The target is a DUF4279 domain-containing protein from Paenibacillus, and the sequence shown may be just one domain of it. Its site consists of a loop, the helix that follows and a nearby strand.

Target sequence: MEKTSIIARFKIYADDFSIDDVSNVLQKDPSDFTIKGQQGKFTVAKETSWNIYTPMSESLDVNQQLGELLSILRPKKVQLLELKDKYQLNYLFSIIIKIKNNQTPAIYFEHDIIEFAHDIKAEFDIDLYVS

Starting minibinder sequence: MSENEKLADEVRRLISEANSQFASGKIDRERYKELMSAIFRYALEKSGGAFKILRGIPNVDVSRLN

The two are predicted to dock like this:
Amino acid sequence: MEKTSIIARFKIYADDFSIDDVSNVLQKDPSDFTIKGQQGKFTVAKETSWNIYTPMSESLDVNQQLGELLSILRPKKVQLLELKDKYQLNYLFSIIIKIKNNQTPAIYFEHDIIEFAHDIKAEFDIDLYVS
Amino acid sequence: MSENEKLADEVRRLISEANSQFASGKIDRERYKELMSAIFRYALEKSGGAFKILRGIPNVDVSRLN
Repeated sequence: MEKTSIIARFKIYADDFSIDDVSNVLQKDPSDFTIKGQQGKFTVAKETSWNIYTPMSESLDVNQQLGELLSILRPKKVQLLELKDKYQLNYLFSIIIKIKNNQTPAIYFEHDIIEFAHDIKAEFDIDLYVS
Repeated sequence: MSENEKLADEVRRLISEANSQFASGKIDRERYKELMSAIFRYALEKSGGAFKILRGIPNVDVSRLN
């Protein structure tokens, strides 16, 4: 891909929890998941995780991808809080950016995503690659 | 502490402060975008083009906005 690309991910993780229970409660299948201690494609998984990703996009605004995640997650806020309490889950938004031709996207957080992340006690990751 | 760990810590603090200023209304959206752009440009320059922060940017309490 000749242009800068962005993927956003929402990750639910902890040492141990039921992937199926999370999927059922959220009424959403994960894009992928890991089970702590099981062999993954490259390494042994260091945590159990349930993940959804946006499709890769050549957008230059990360909030388009974060907005897609927010549209999925906001109606499920009560369920996310219940699951967090049940399993002591950690929530994480990740932004993964492959920068091409020095075209750095606008990386910032709108009030919507800041408010939602605060409400569910989520953290943020940022992963930038220049190639 | 390695150079990369020191850089990541510095960038985390800069982002946390920028988020706090935006959430509290001390800076507007356009100023916030400019500040965040400058922070990430700085991070990429200092890291040589491969910068990563894992689980280190705390969310910000917006309940105190207006």

The binder's helices face the target loop and helix, around Y108 and I114, while its short strand and flanking loops follow the target strand from E123 to V130. All structures and outcomes here come from computational prediction, and real binding may differ. Each mutant is made from, and compared with, the best design so far, called the incumbent. Swaps are always in the binder, and residues numbered above 66 are always the target's.

Q: What does F22M+R29L+Y32F+K52L do to the starting design?

A: Predicted binding is much weaker, and the mutant cannot be placed reliably. In the start, first-helix F22 rests against target E110, H111 and I114. On the second helix, R29 forms a salt bridge with E110 and Y32 hydrogen-bonds to the F109 backbone, while strand residue K52 pairs with D127. The swaps remove an aromatic ring, the charges and the tyrosine hydroxyl together, so none can be singled out.

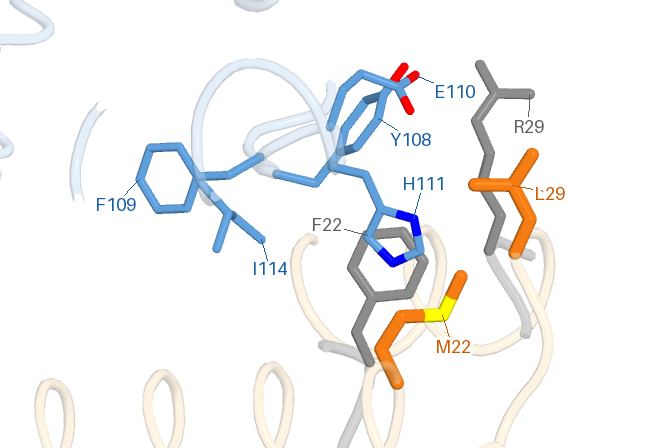
R29L and F22M are overlaid on the earlier pose near target E110, H111 and I114, with old side chains gray, new ones orange and target residues blue. The close-ups each come from a single predicted structure, whose polar contacts are dashed; the text follows the consensus of the predictions, so the two can differ.

Q: How does F22L+Y32L+L44I+G56A fare?

A: It is computed to be highly unfavorable, with no dependable pose. Leucines replace the rings that cover the target from Y108 to I114, plausibly filling that surface less well. However, the mutant also alters second-helix L44, which meets I99 and L128, and loop residue G56, which grazes F124.

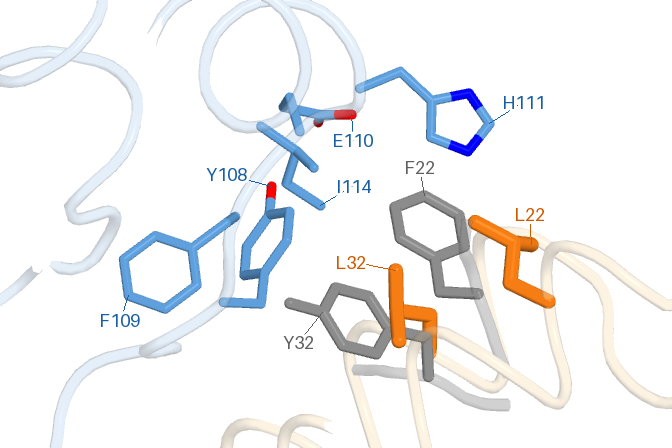
F22L and Y32L are overlaid on the earlier pose beside target Y108, F109, H111 and I114.

Q: What happens with N59A, in the loop after the binder's strand?

A: Predicted binding is greatly improved, and this mutant becomes the incumbent. Asparagine touches target H118 and hydrogen-bonds to the A122 backbone. Alanine gives up that bond but nestles against A117 and H118. Elsewhere, some contacts go, while binder N19 reaches I114 and K52 gains a backbone hydrogen bond with L128. A small nonpolar side chain may let the loop sit more snugly.

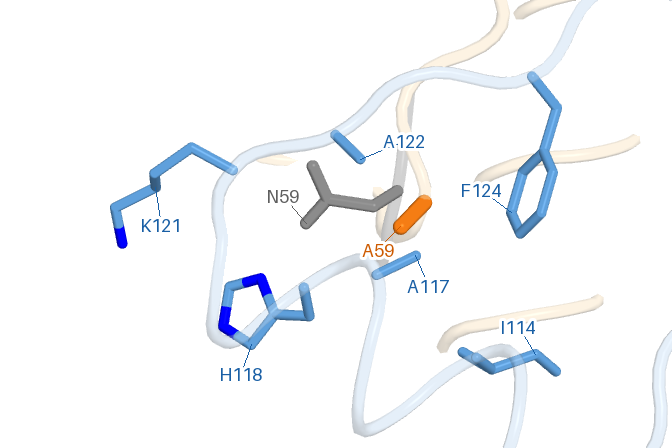
N59A is shown with target A117, H118, A122 and F124.

Q: What comes of F22R+A23V+Y32F+F40M, spread over both helices?

A: The modelled interaction gets much weaker, and its geometry is uncertain. Arginine puts a charge where F22 meets target I114, valine adds bulk beside H111, and phenylalanine lacks the hydroxyl that Y32 offers the F109 backbone. Methionine replaces the ring lying against I107 and I126. Any of these could contribute.

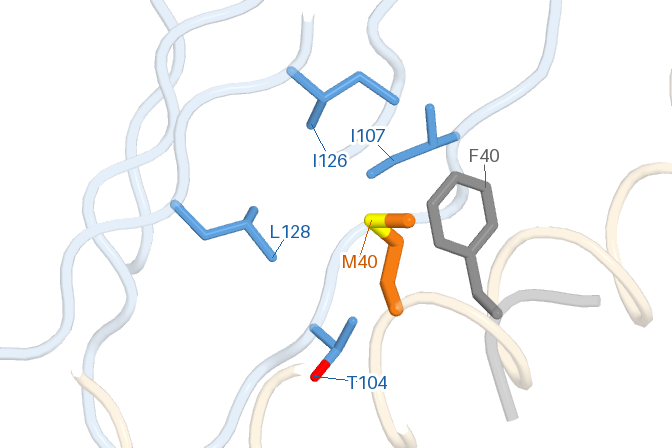
F40M is shown with target I107, I126 and L128.

Q: And K33V, on the second helix?

A: It is predicted to be strongly deleterious. Both side chains touch target Y108, and the listed loss lies elsewhere, in the salt bridge from binder R55 to D127. The contacts do not readily explain so large an effect, though valine is shorter than lysine and generally less suited to helices.

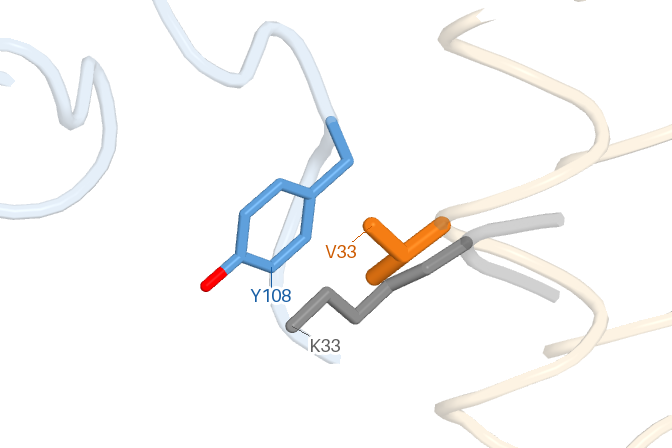
K33V is shown beside target Y108.

Q: Does R29K, on the same helix, make a difference?

A: Predicted binding is essentially unchanged, so the incumbent keeps R29. Lysine preserves the salt bridge with target E110 and leans against Y108, where arginine makes a hydrogen bond. Either positive side chain seems to serve.

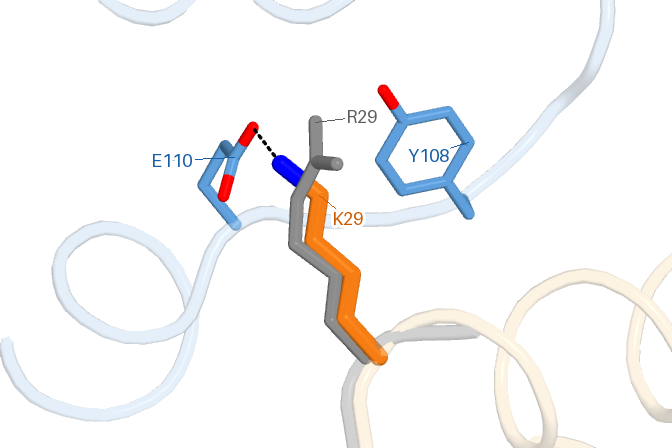
R29K is shown with target Y108 and E110.

Q: What is the effect of A59S?

A: Predicted binding is reduced. Serine still meets target A117 and H118 and adds F124, but binder G56 loses its backbone hydrogen bond with F124, and I53 loses contact with D127. Alanine outperforms both asparagine and serine, suggesting that a polar group fits poorly in this niche.

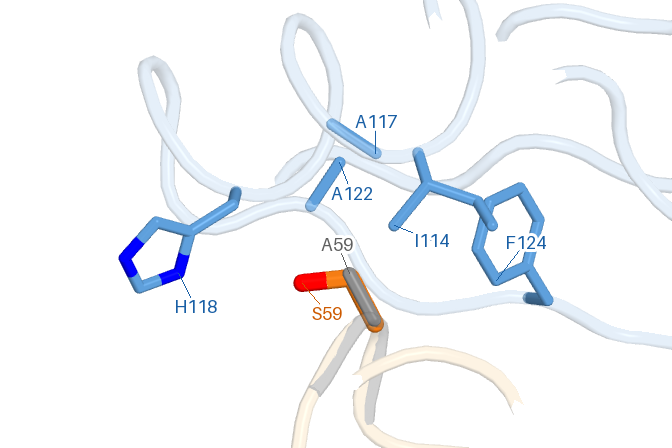
A59S is shown with target A117, H118 and F124.

Q: How does I57L+P58K, in the same loop, compare?

A: The modelled interaction gets weaker. Leucine keeps the backbone hydrogen bond and side-chain contact with target F124 but no longer reaches I126. Lysine forms a salt bridge with E123, which proline only brushes. The new charge pair evidently does not offset the altered packing or the loss of proline's rigidity.

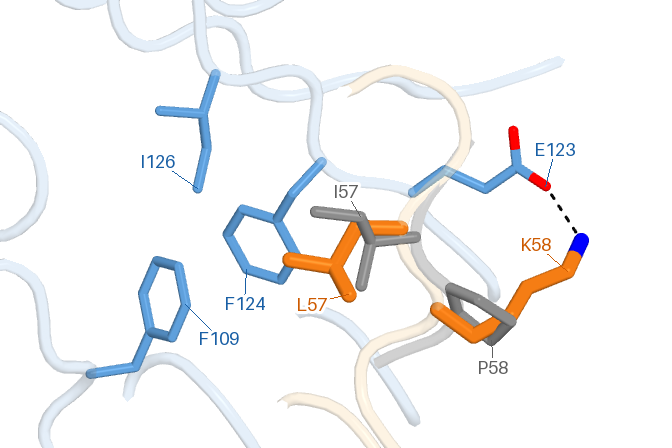
I57L and P58K are shown with target E123, F124 and I126.

Q: What about F40M+I57E?

A: Predicted binding is far weaker, and no trustworthy arrangement emerges. In the incumbent, F40 and I57 both contact target I126, with I107 and F124 respectively alongside. Burying a glutamate in this oily patch would be costly, although the missing ring at 40 may matter too.

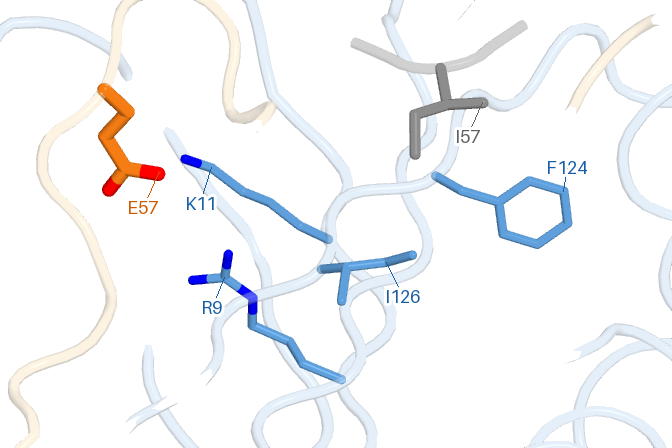
I57E is overlaid on the earlier pose near target F124 and I126.

Q: How does F40W alone turn out?

A: It is computed to be very unfavorable, leaving the pose in doubt. Phenylalanine fits against target I107 and I126. Tryptophan is also aromatic, but its larger ring system may not fit the available space.

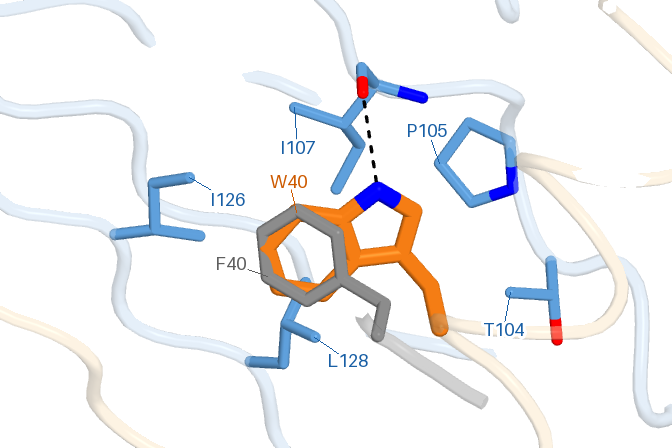
F40W is shown with target I107, I126 and L128.

Q: What does A23L+R29K do?

A: Predicted binding is stronger, and both swaps enter the incumbent. First-helix L23 keeps alanine's backbone hydrogen bond to target H111 and spreads its side chain over H111, I114 and E115. K29 holds the E110 salt bridge, and binder Y32 now touches I114. Since R29K alone is neutral, the gain probably comes from leucine covering more of the target helix.

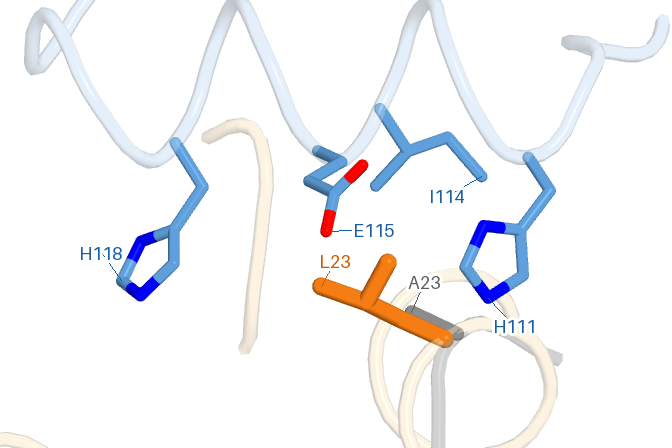
A23L is shown with target H111, I114, E115 and H118.

Q: What follows from N19L+F22Y, on the first helix?

A: Predicted binding is sharply reduced. Position 19 shifts from target I114 to F109, and tyrosine keeps no stable contact where F22 meets E110, H111 and I114. Binder L23 also loses its hydrogen bond to H111, and Y32 leaves I114. The helix appears to be displaced, but either swap could be responsible.

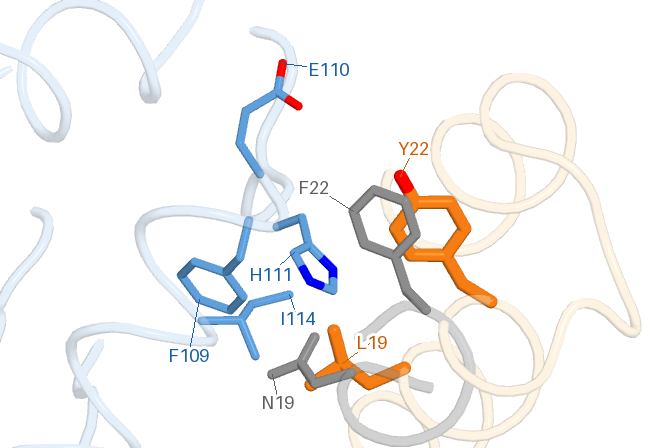
F22Y and N19L are shown with target F109, E110, H111 and I114.

Q: How does L44M+F51T+K52F+V62F fare?

A: It is predicted to be beneficial, and all four swaps carry forward. Just before the binder's strand, F51 only skims target L128, whereas T51 lies against Y129 and hydrogen-bonds to the V130 backbone. F52 keeps the backbone bond with L128 and adds side-chain packing there. M44 and F62, replacing residues without lasting contacts, lightly touch the strand's end and H118 respectively. Binder F40, I53 and L54 also gain strand contacts. A closer fit along the strand is a likely explanation, though no swap is isolated.

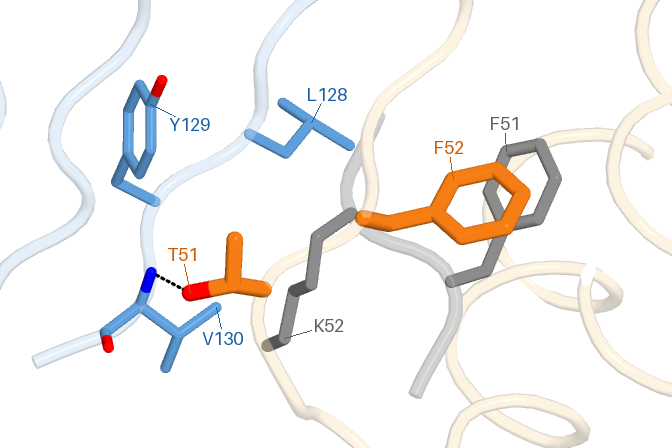
K52F and F51T are shown with target L128, Y129 and V130.

Q: What is the result of F52Y+A59M+V60I+F62L?

A: The modelled interaction gets much weaker. Y52 keeps the contacts with target L128. In the loop, M59 adds F109 and I114 to A117 and F124, I60 adds I114 to H118, and L62 presses more closely on H118. Yet binder Y32 leaves I114, F40 leaves L128, and T51 loses its bond to V130. The bulkier loop may gain its contacts at the expense of the wider fit.

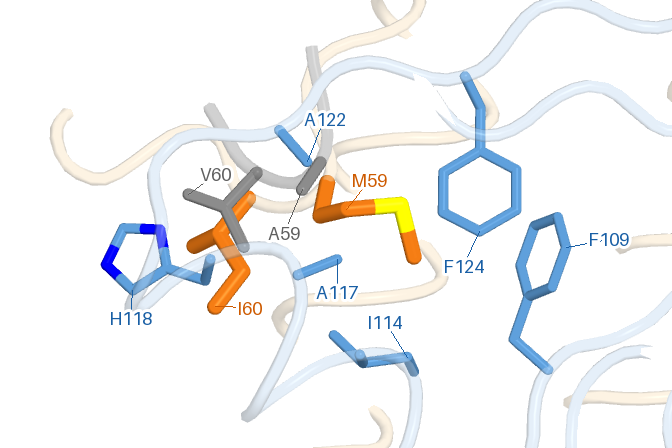
A59M and V60I are shown with target F109, I114, A117, H118 and F124.

Q: And A50K, in the loop before the strand?

A: It is predicted to be neutral and is not kept. Alanine grazes target V130, and lysine makes similarly faint contact with L128 and V130. This position seems peripheral enough to accept a long, charged side chain.

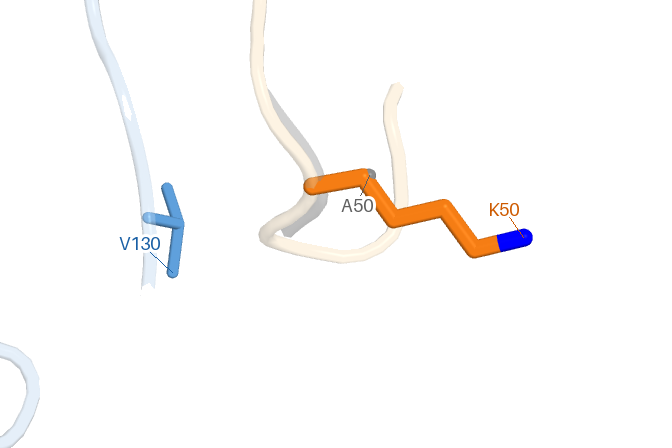
A50K is shown beside target V130.

Q: What happens with L23M+K33L+I53S+I57M?

A: Predicted binding is much weaker, with no reliable placement on the target. The swaps span the interface: L23 covers the target helix, K33 meets Y108, I53 lies against D127 and Y129, and I57 contacts F124 and I126. Serine removes much of a hydrophobic side chain and the others change shape, so several losses may combine.

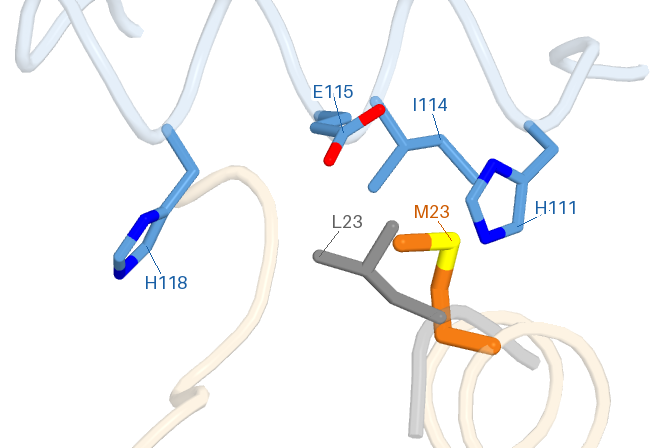
L23M is shown with target H111, I114, E115 and H118.

Q: How does I57L+P58K behave in the present incumbent?

A: It is computed to be unfavorable here too. Leucine keeps target F124 but trades I126 for F109, while lysine, like proline, only brushes E123. Despite some new contacts from the second helix, binder T51 loses its hydrogen bond to V130, L23 leaves E115, and Y32 leaves I114.

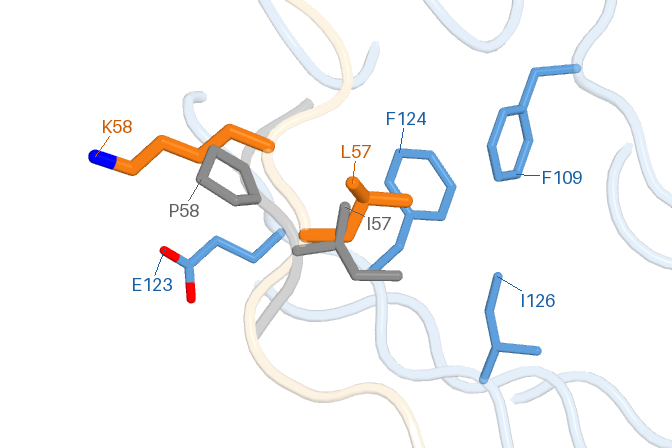
I57L and P58K are shown with target F109, E123, F124 and I126.

Q: What does I57L do by itself?

A: Predicted binding is greatly reduced. Leucine again holds target F124 and misses I126, while binder T51 loses its V130 bond and A59 leaves F124. Isoleucine's branch close to the backbone seems to suit this spot in a way its isomer cannot match. The drop is larger than with P58K present, a difference the contacts do not explain.

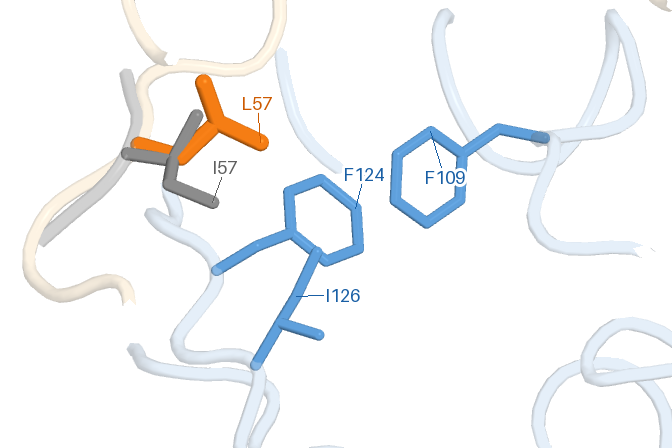
I57L is shown with target F109, F124 and I126.

The best design overall carries A23L+R29K+L44M+F51T+K52F+N59A+V62F. Its predicted binding is much stronger than the start's, and its interface is modelled with confidence.

Final sequence: MSENEKLADEVRRLISEANSQFLSGKIDKERYKELMSAIFRYAMEKSGGATFILRGIPAVDFSRLN

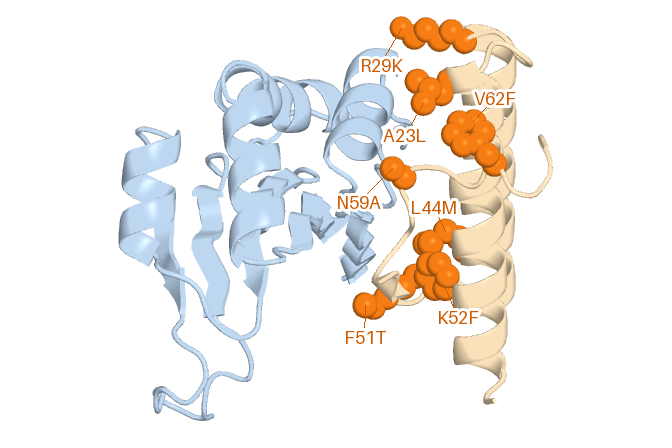
The final complex is shown with the target pale blue, the binder pale orange and side chains that differ from the start as orange spheres.

Along the target strand, the predictions favor backbone pairing through binder positions 52, 54, 56 and 57, supported by hydrophobic side chains. Phenylalanine suits 40, against target I107, I126 and L128, and isoleucine suits 57, against F124 and I126. Binder T51 and F52 fit the strand's end, though their support comes from a combined mutant, and R55 pairs with target D125 and D127.

At the target helix, the predictions favor leucine at 23 and alanine at 59. The rings of binder F22 and Y32 are worth keeping, although they are only ever swapped alongside other residues. At the target loop, position 29 takes either arginine or lysine opposite E110, and lysine is preferred to valine at 33 beside Y108.

The predictions argue against tryptophan at 40, leucine at 57 and polar side chains at 59, and less conclusively against a charge at 57 or extra bulk at 59 and 60. They favor side chains that fit closely while leaving the neighboring contacts intact.